# Substitutions in an antibody Fv against a gamma-glutamylcyclotransferase family protein

The target, a gamma-glutamylcyclotransferase family protein from Pigmentiphaga: MPHVFVYGTLRRGEINDLERMAHRLGLPAPEHLGPACVAGRLVDFGDWPGLIDQPGSALRVRGEVYAVDDALLAAMDQVEEYDPDGDSLFVRREIDLQVAGRVLRCHYYPIEPRLMGTAAPIDHDDWIAYRQARAAARVRVSGTRP

The starting Fv: VH: QVQLQESGPGLVKPSETLSLTCTVSGFNILLAHWHWVRQAPGKGLEWLGVIYHDGSTGYNTPFTSRLTISVDTSKNQFSLKLSSVTAADTAVYYCAREAHTYFAHWGQGTLVTVSS VL: EIVLTQSPDFQSVTPKEKVTITCRASQSIGTNLHWYQQKPDQSPKLLIKHKSFLQSGIPSRFSGSGSGTDFTLTINSLEAEDAATYYCQQAKNGRYTFGQGTKLEIK

A model of the two together, with the target as the first chain:
């Protein structure tokens, strides 16, 4: 059963939440295995993040690992617009991650390397926390009441 | 290969409801967000609204009282209903698939004329 | 609402020339600016996504740049088939808007 690391919109409670996706597709629910980190950094594409790999870096990207069946992994490829011929914003790669006291080989979706200079860096290791803080700051700056 | 095809009546009378359907092939409708965009003759593109994969919708402000977008997952289709039409609603109507905020695939467009 | 203003509205151009089209947003949209080409009686076609990433199958003479509020589409060595109307589009906060369009005609 494939393992996947998710750091952005596929995380629990986000717009492409894997558990909700599996339910809509009539597929087996993914199994949440626990938190993990990838050496690298986040970039801000507005409504969704990108991950830039930086092996050996002290910088970390927080995420979560799931066990998913092959059909759900194929659906994730469609959501990320992954094209194995290299014409996609995101590419699917593999990485070994420490999860719940063991090492798992995980699929994940870093951004296409040609995009590395096109988006603003996020000074945060967690997309969800960043998005929530950004939303709260926007309300405060606007000064308007609902 | 992903393909979108609009269908529906090409002529609608004023005050009636414009109804269109977009048939999607080569992509599971539950995996994307789906849009309607229109273009009045000789004019630019105007975004109408979106239906998200969870069934929620977002409508452009001028259309919030008249527009309904819905999905039929069993047919892999989504639909537009625009009530109380006038001649100002005469346009080519496009359906489109959103990927990462851009419109990756478009239907061929269908002209709807509002006339008595 | 975020307004996208393109410049110019219309330009008559000569083949082989470099053509620049601009798109200005009324507030910052980061890098979430996309470009489309529309030929007469055809659907729009995605050219460039996220300011500068070429869509598969688009000739390399097309390029994009910019950030924040100011964006540019460049056609380097224009060809006759590039006669079309060009639109920019943004999607900040789940609200989608298009620029008014830039029509290019070949002399």

Binder residues are labelled VH or VL and numbered sequentially along each chain; residues without a chain label belong to the target. All structures were computer models, and every binding outcome was predicted from them, not measured.

## The site

In the starting model, VH CDR-H1 lay against a helical surface formed by the target's Met21, Arg24, Leu25, Ala75, Gln78 and Val79, while CDR-H2 met Ile15, Asn16 and Arg24. CDR-H3 reached a second patch, where hydrophobic Trp48, Leu89 and Phe90 adjoined acidic Glu80 and Glu81. VL covered the edge of that patch and extended toward Leu115 and Thr118.

## Trial 1: VH T101H

VH Thr101, in CDR-H3, only grazed the target's Asp47 and Trp48. By the model's reckoning, the T101H variant bound about as well as the parent sequence, which was kept.

The histidine lay against both residues and hydrogen-bonded to Asp47, and VH His33 gained contact with Ile15. The cost of removing water from polar groups may have offset these additions.

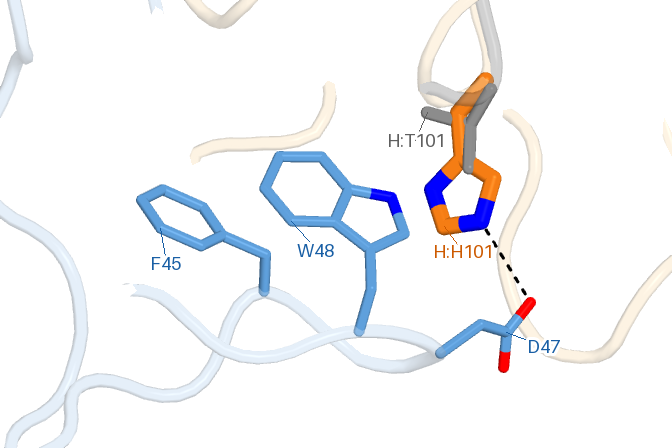
VH T101H beside target Phe45, Asp47 and Trp48, with the old side chain gray, the new one orange and target residues blue. Throughout, dashed lines are the polar contacts of just the one model drawn; the text goes by what most predictions agree on, which may be fewer bonds.

## Trial 2: VL S52L and N93K

VL Ser52, in CDR-L2, brushed Thr118, and VL Asn93, in CDR-L3, hydrogen-bonded to Arg138. Adding S52L and N93K was predicted to weaken binding, and neither was retained.

The model could not place the variant reliably. A lysine near Arg138 might have been repelled, but the two substitutions were not tested separately.

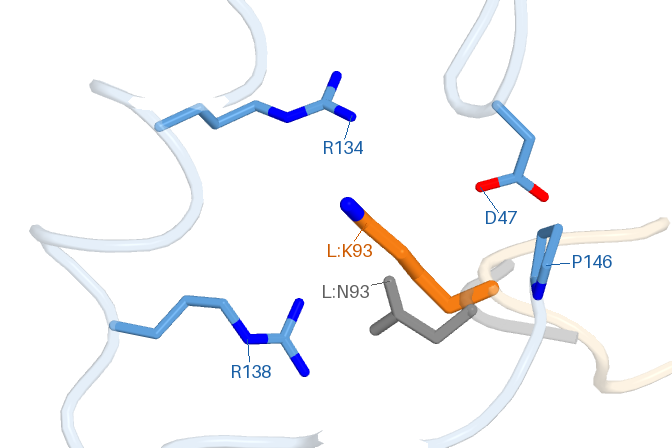
VL N93K with target Asp47, Arg134, Arg138 and Pro146.

## Trial 3: VH L31Q and VL A91R

VH Leu31, in CDR-H1, nestled among Met21, Leu25, Ala75, Gln78 and Val79, while VL Ala91, in CDR-L3, scarcely reached Asp47. With L31Q and A91R, the variant was expected to bind far more weakly than the parent sequence, and it was dropped.

No dependable binding geometry emerged. A polar amide plausibly suited the largely hydrophobic helical patch poorly, although the bulky arginine could also have interfered.

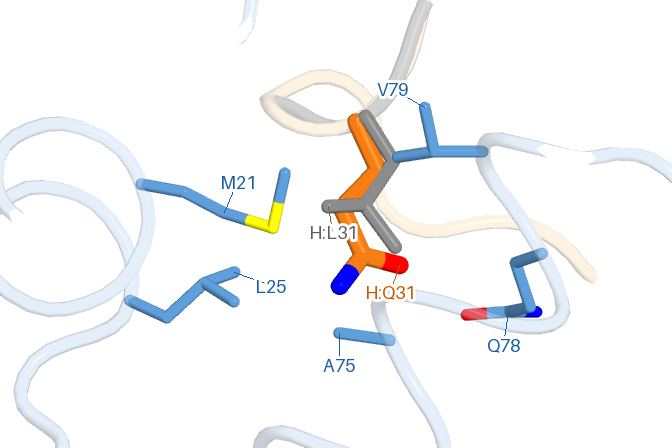
VH L31Q, laid onto the earlier design's pose, with target Met21, Leu25, Ala75, Gln78 and Val79.

## Trial 4: VH L31Q, VH R97Y and VL N32L

Here L31Q, at the same helical patch, accompanied substitutions of VH Arg97, which formed a CDR-H3 salt bridge with Glu81, and VL Asn32, which hydrogen-bonded from CDR-L1 to the Phe45 backbone. The predicted direction of binding was steeply downward, so the parent sequence stood.

The new contacts were too uncertain to read. Each substitution threatened a different interaction, and none could be blamed alone.

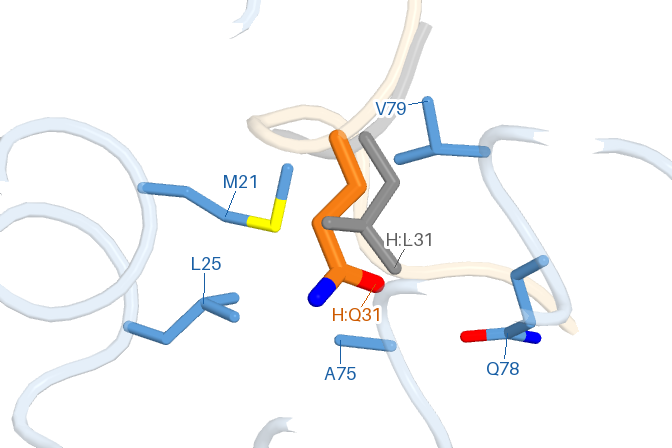
VH L31Q superimposed on the earlier design's pose, among target Met21, Leu25, Ala75, Gln78 and Val79.

## Trial 5: VH H100F

VH His100, in CDR-H3, rested against Trp48, Glu80, Glu81, Leu89 and Phe90 and hydrogen-bonded to the Glu80 backbone. In the prediction, H100F left the binder holding the target more tightly, and the variant became the parent sequence.

Phenylalanine kept the same neighbours without the hydrogen bond, and the bond from VL Asn93 to Arg138 also disappeared. A nonpolar ring among Trp48, Leu89 and Phe90 was apparently worth more than those polar contacts.

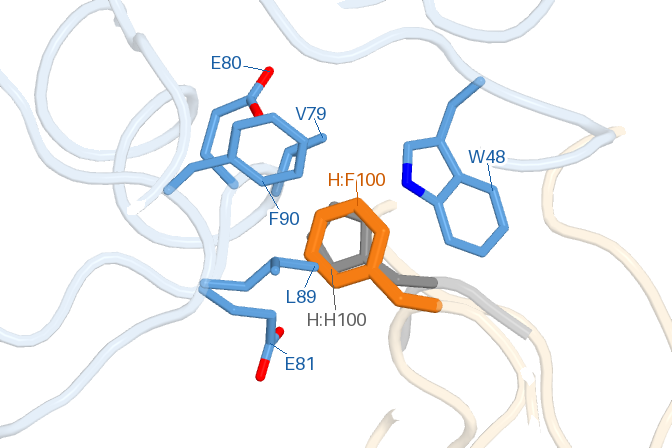
VH H100F with target Trp48, Val79, Glu80, Glu81, Leu89 and Phe90.

## Trial 6: VH S56E, VH R97Y and VL R95M

VH Ser56 in CDR-H2 and VL Arg95 in CDR-L3 had no consistent target partner, whereas VH Arg97 paired with Glu81. With S56E, R97Y and R95M, predicted engagement faded sharply, and the set was discarded.

The model settled on no trustworthy complex. Tyrosine cannot form the salt bridge, a plausible cause shared with trial 4, but R97Y was never tried alone.

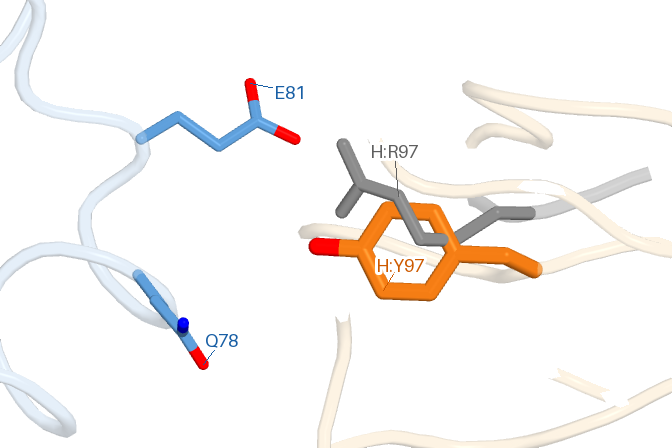
VH R97Y with target Gln78 and Glu81.

## Trial 7: VH H53N and T101H

VH His53, in CDR-H2, touched Ile15 and hydrogen-bonded to its backbone and to Asn16; VH Thr101 now leaned on Trp48. The model judged the variant with H53N and T101H a stronger binder than the parent sequence, and both were carried forward.

VH Asn53 hydrogen-bonded to Asn16 and, through its own backbone, to Arg24. VH His101 again bonded to Asp47 and lay against Trp48. VH His33 picked up Arg145, while VL Asn32 and VL Lys51 lost contact with Phe45 and Thr118, respectively. Since T101H had been neutral earlier, the gain may have come from the compact asparagine or from the combination in this new background.

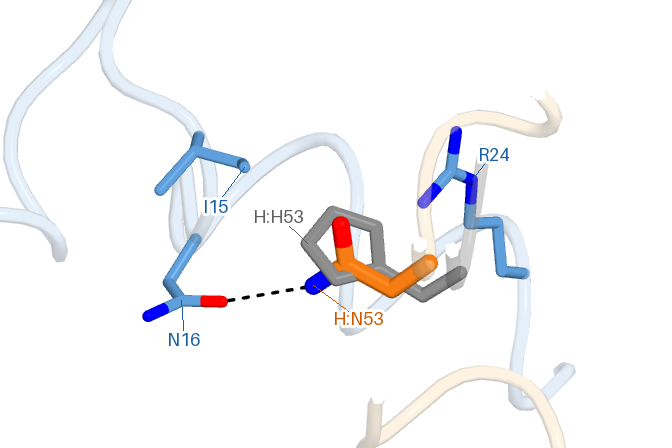
VH H53N with target Ile15, Asn16 and Arg24.

## Trial 8: VH H33F, VH G58N and VL Y96W

VH His33, in CDR-H1, touched Arg145, while VH Gly58 in CDR-H2 and VL Tyr96 in CDR-L3 made no lasting target contact. Adding H33F, G58N and Y96W was predicted to tighten binding, and all three entered the parent sequence.

VH Phe33 settled against Ile15, and the other two still lacked steady partners. That hydrophobic pairing offered one explanation, but indirect effects on loop shape remained possible.

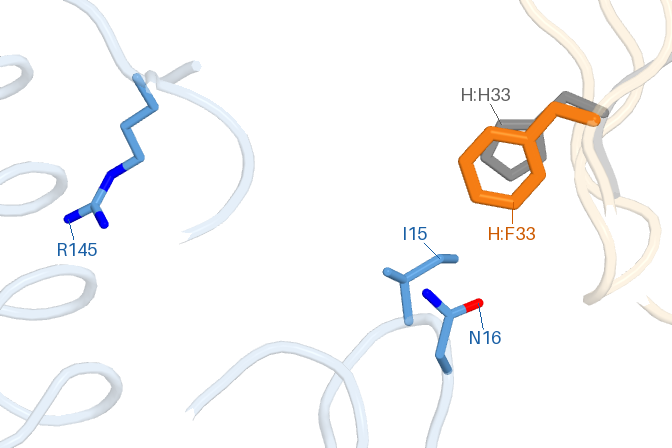
VH H33F with target Ile15, Asn16 and Arg145.

## Trial 9: VH L30G, VL T31S and VL W96Y

VH Leu30, in CDR-H1, lay on Arg24 and Leu25. VL Thr31, in CDR-L1, touched Thr118 and hydrogen-bonded to its backbone, while VL Trp96 had no regular partner. The variant with L30G, T31S and W96Y was expected to bind much more weakly than the parent sequence and was set aside.

Glycine made only a backbone hydrogen bond to Arg24, serine lost Thr118, and the restored tyrosine stayed unengaged. New contacts from VH Asn53 to Arg24 and VL Asn93 to Arg138 did not compensate. Lost side-chain packing probably mattered, though the reversion could have contributed.

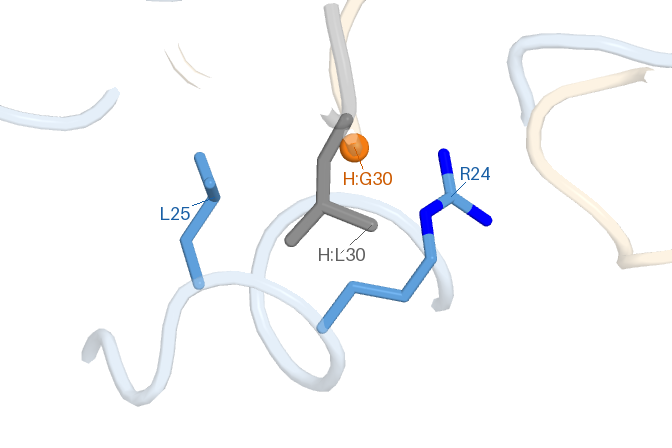
VH L30G with target Arg24 and Leu25.

## Trial 10: VH N53I and H101A

VH Asn53 hydrogen-bonded to Asn16 and Arg24, and VH His101 engaged Asp47 and Trp48. For N53I with H101A, computed binding moved sharply downward, leaving the parent sequence in place.

Isoleucine merely rested on Arg24, and alanine hardly reached Trp48. Contacts from VH Asp54 to Ile15, VL His50 to Leu89 and VL Phe53 to Arg114 also vanished. Losing hydrogen bonds in two loops at once was a likely cause.

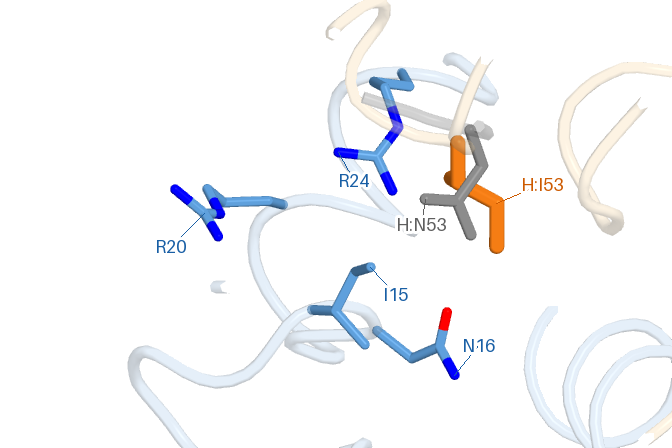
VH N53I with target Ile15, Asn16, Arg20 and Arg24.

## Trial 11: VL N93D

VL Asn93 no longer had a stable target contact. N93D probably left binding about as tight as before, according to the model, and was not adopted.

Aspartate found no steady partner either. Although its charge could have complemented Arg138, the position seemed too loosely engaged to benefit.

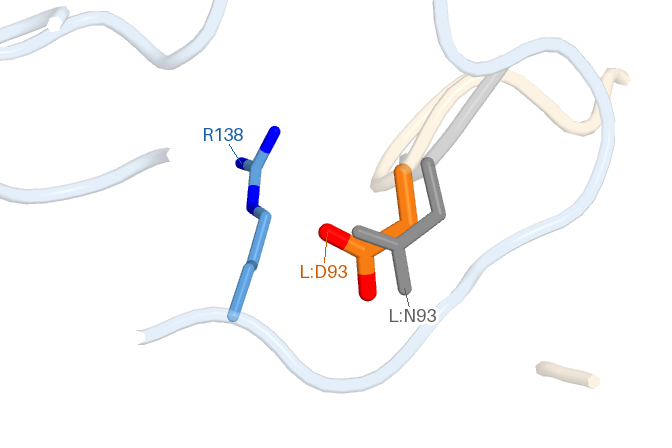
VL N93D with target Arg138.

## Trial 12: VH F100H

VH Phe100 sat among Trp48, Glu80, Glu81, Leu89 and Phe90, and F100H restored the starting residue. Modelled engagement faded greatly, so phenylalanine stayed.

Histidine regained its hydrogen bond to the Glu80 backbone, and VH Tyr102 formed one to Glu81, but the ring no longer packed against either glutamate. As in trial 5, a single substitution suggested that nonpolar packing here outweighed added hydrogen bonds.

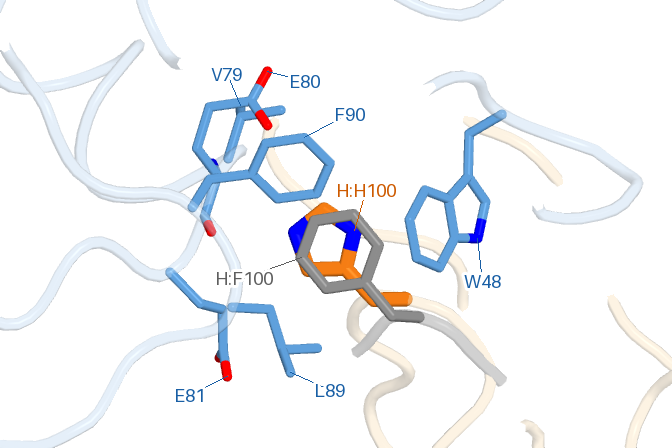
VH F100H with target Trp48, Val79, Glu80, Glu81, Leu89 and Phe90.

## Trial 13: VH N53H and F100H

These substitutions reverted both VH Asn53, the partner of Asn16 and Arg24, and VH Phe100, in the Trp48 patch. By the model's estimate, the variant was a far weaker binder than the parent sequence, which was retained.

VH His53 hydrogen-bonded to Asn16 and Arg24, and VH His100 stayed in its patch, bonded to the Glu80 backbone. VH Asp54 lost Ile15, and VL His50 lost Leu89. Because F100H alone had been very costly, the effect of N53H could not be separated.

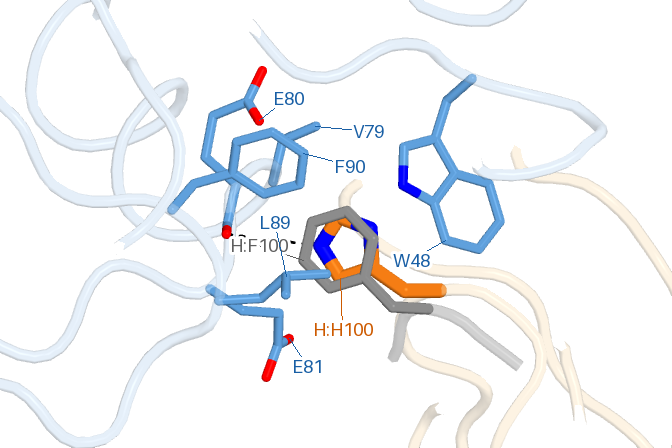
VH F100H among target Trp48, Val79, Glu80, Glu81, Leu89 and Phe90.

## Trial 14: VL K49D and F53D

VL Lys49, a framework residue, skimmed Asp87, while VL Phe53, in CDR-L2, covered Leu89, Glu112, Arg114 and Leu115. Adding K49D and F53D was predicted to make binding much weaker, and both were rejected.

The variant's placement was uncertain. Two new carboxylates near Asp87 and Glu112 could have caused repulsion, compounding the loss of a ring against the leucines.

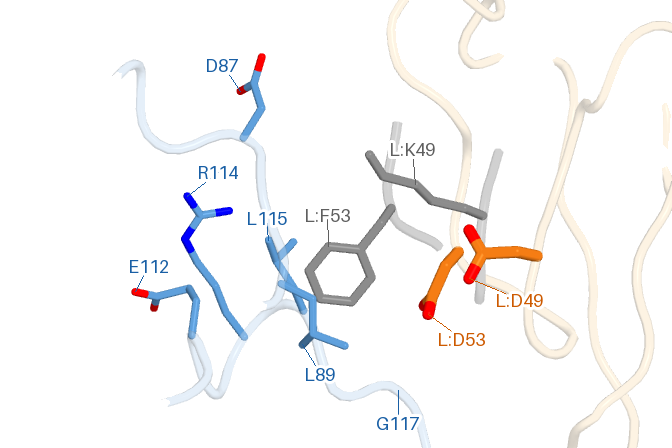
VL F53D and K49D with target Asp87, Leu89, Glu112, Arg114, Leu115 and Gly117.

## Trial 15: VH L31Y, A99K and F100D

VH Leu31 occupied the helical patch, VH Ala99 in CDR-H3 touched Glu81, and VH Phe100 occupied the Trp48 patch. With L31Y, A99K and F100D, the expectation was far weaker binding than for the parent sequence, so the variant was dropped.

No reliable complex was obtained. Aspartate among hydrophobic residues and glutamates looked especially unfavourable, though tyrosine or lysine might also have crowded the interface.

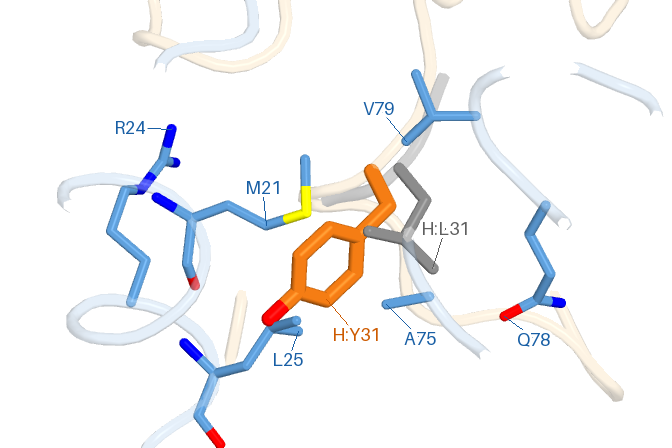
VH L31Y, laid onto the earlier design's pose, with target Met21, Arg24, Leu25, Ala75, Gln78 and Val79.

## Trial 16: VH N53P

VH Asn53 hydrogen-bonded to Asn16 and, through its backbone, to Arg24. For N53P, the predicted direction of binding was strongly downward, and asparagine was kept.

Proline made only glancing contact with Arg24, both hydrogen bonds disappeared, and VH Asp54 lost Ile15. Lacking a polar side chain and restricting the backbone, proline may have both removed interactions and reshaped CDR-H2.

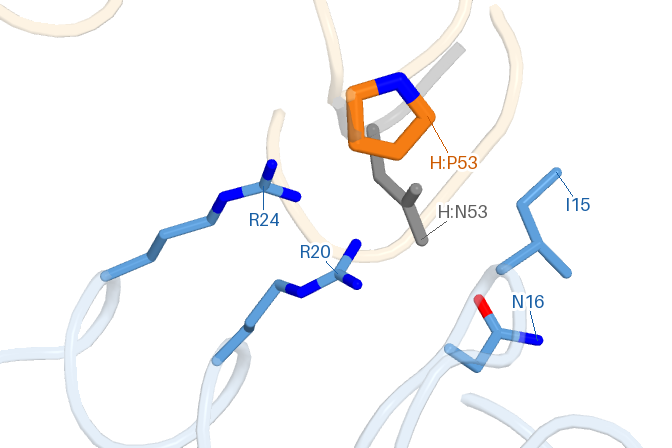
VH N53P with target Ile15, Asn16, Arg20 and Arg24.

## The final design

The best design came from trial 8 and carried VH H33F, H53N, G58N, H100F and T101H with VL Y96W. It was predicted to bind far better than the starting Fv, with a confidently modelled interface.

Its sequence: VH: QVQLQESGPGLVKPSETLSLTCTVSGFNILLAFWHWVRQAPGKGLEWLGVIYNDGSTNYNTPFTSRLTISVDTSKNQFSLKLSSVTAADTAVYYCAREAFHYFAHWGQGTLVTVSS VL: EIVLTQSPDFQSVTPKEKVTITCRASQSIGTNLHWYQQKPDQSPKLLIKHKSFLQSGIPSRFSGSGSGTDFTLTINSLEAEDAATYYCQQAKNGRWTFGQGTKLEIK

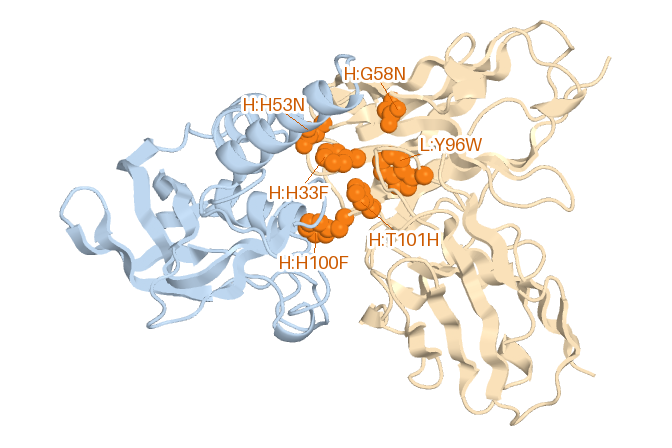
The whole final complex, with the target pale blue, the binder pale orange and side chains that differ from the start as orange spheres.

## What this target wants from a binder

The predictions most clearly favoured a nonpolar aromatic ring at VH position 100, against Trp48, Leu89 and Phe90. They also favoured a compact polar residue, asparagine, at VH 53 beside Asn16 and Arg24. Histidine at VH 101 against Asp47 and Trp48, and phenylalanine at VH 33 against Ile15, belonged to favourable combinations without earning individual credit.

Grouped substitutions also suggested keeping leucines at VH 30 and 31 on the helical surface, arginine at VH 97 opposite Glu81, threonine at VL 31 by Thr118, and phenylalanine at VL 53 over Leu89 and Leu115.

The predictions disfavoured histidine at VH 100 and proline at VH 53, along with combinations that put polar or acidic groups on the hydrophobic patches or trimmed away packed side chains. Extra hydrogen bonds alone did not reliably improve predicted binding; matching each side chain to its surroundings appeared to matter more.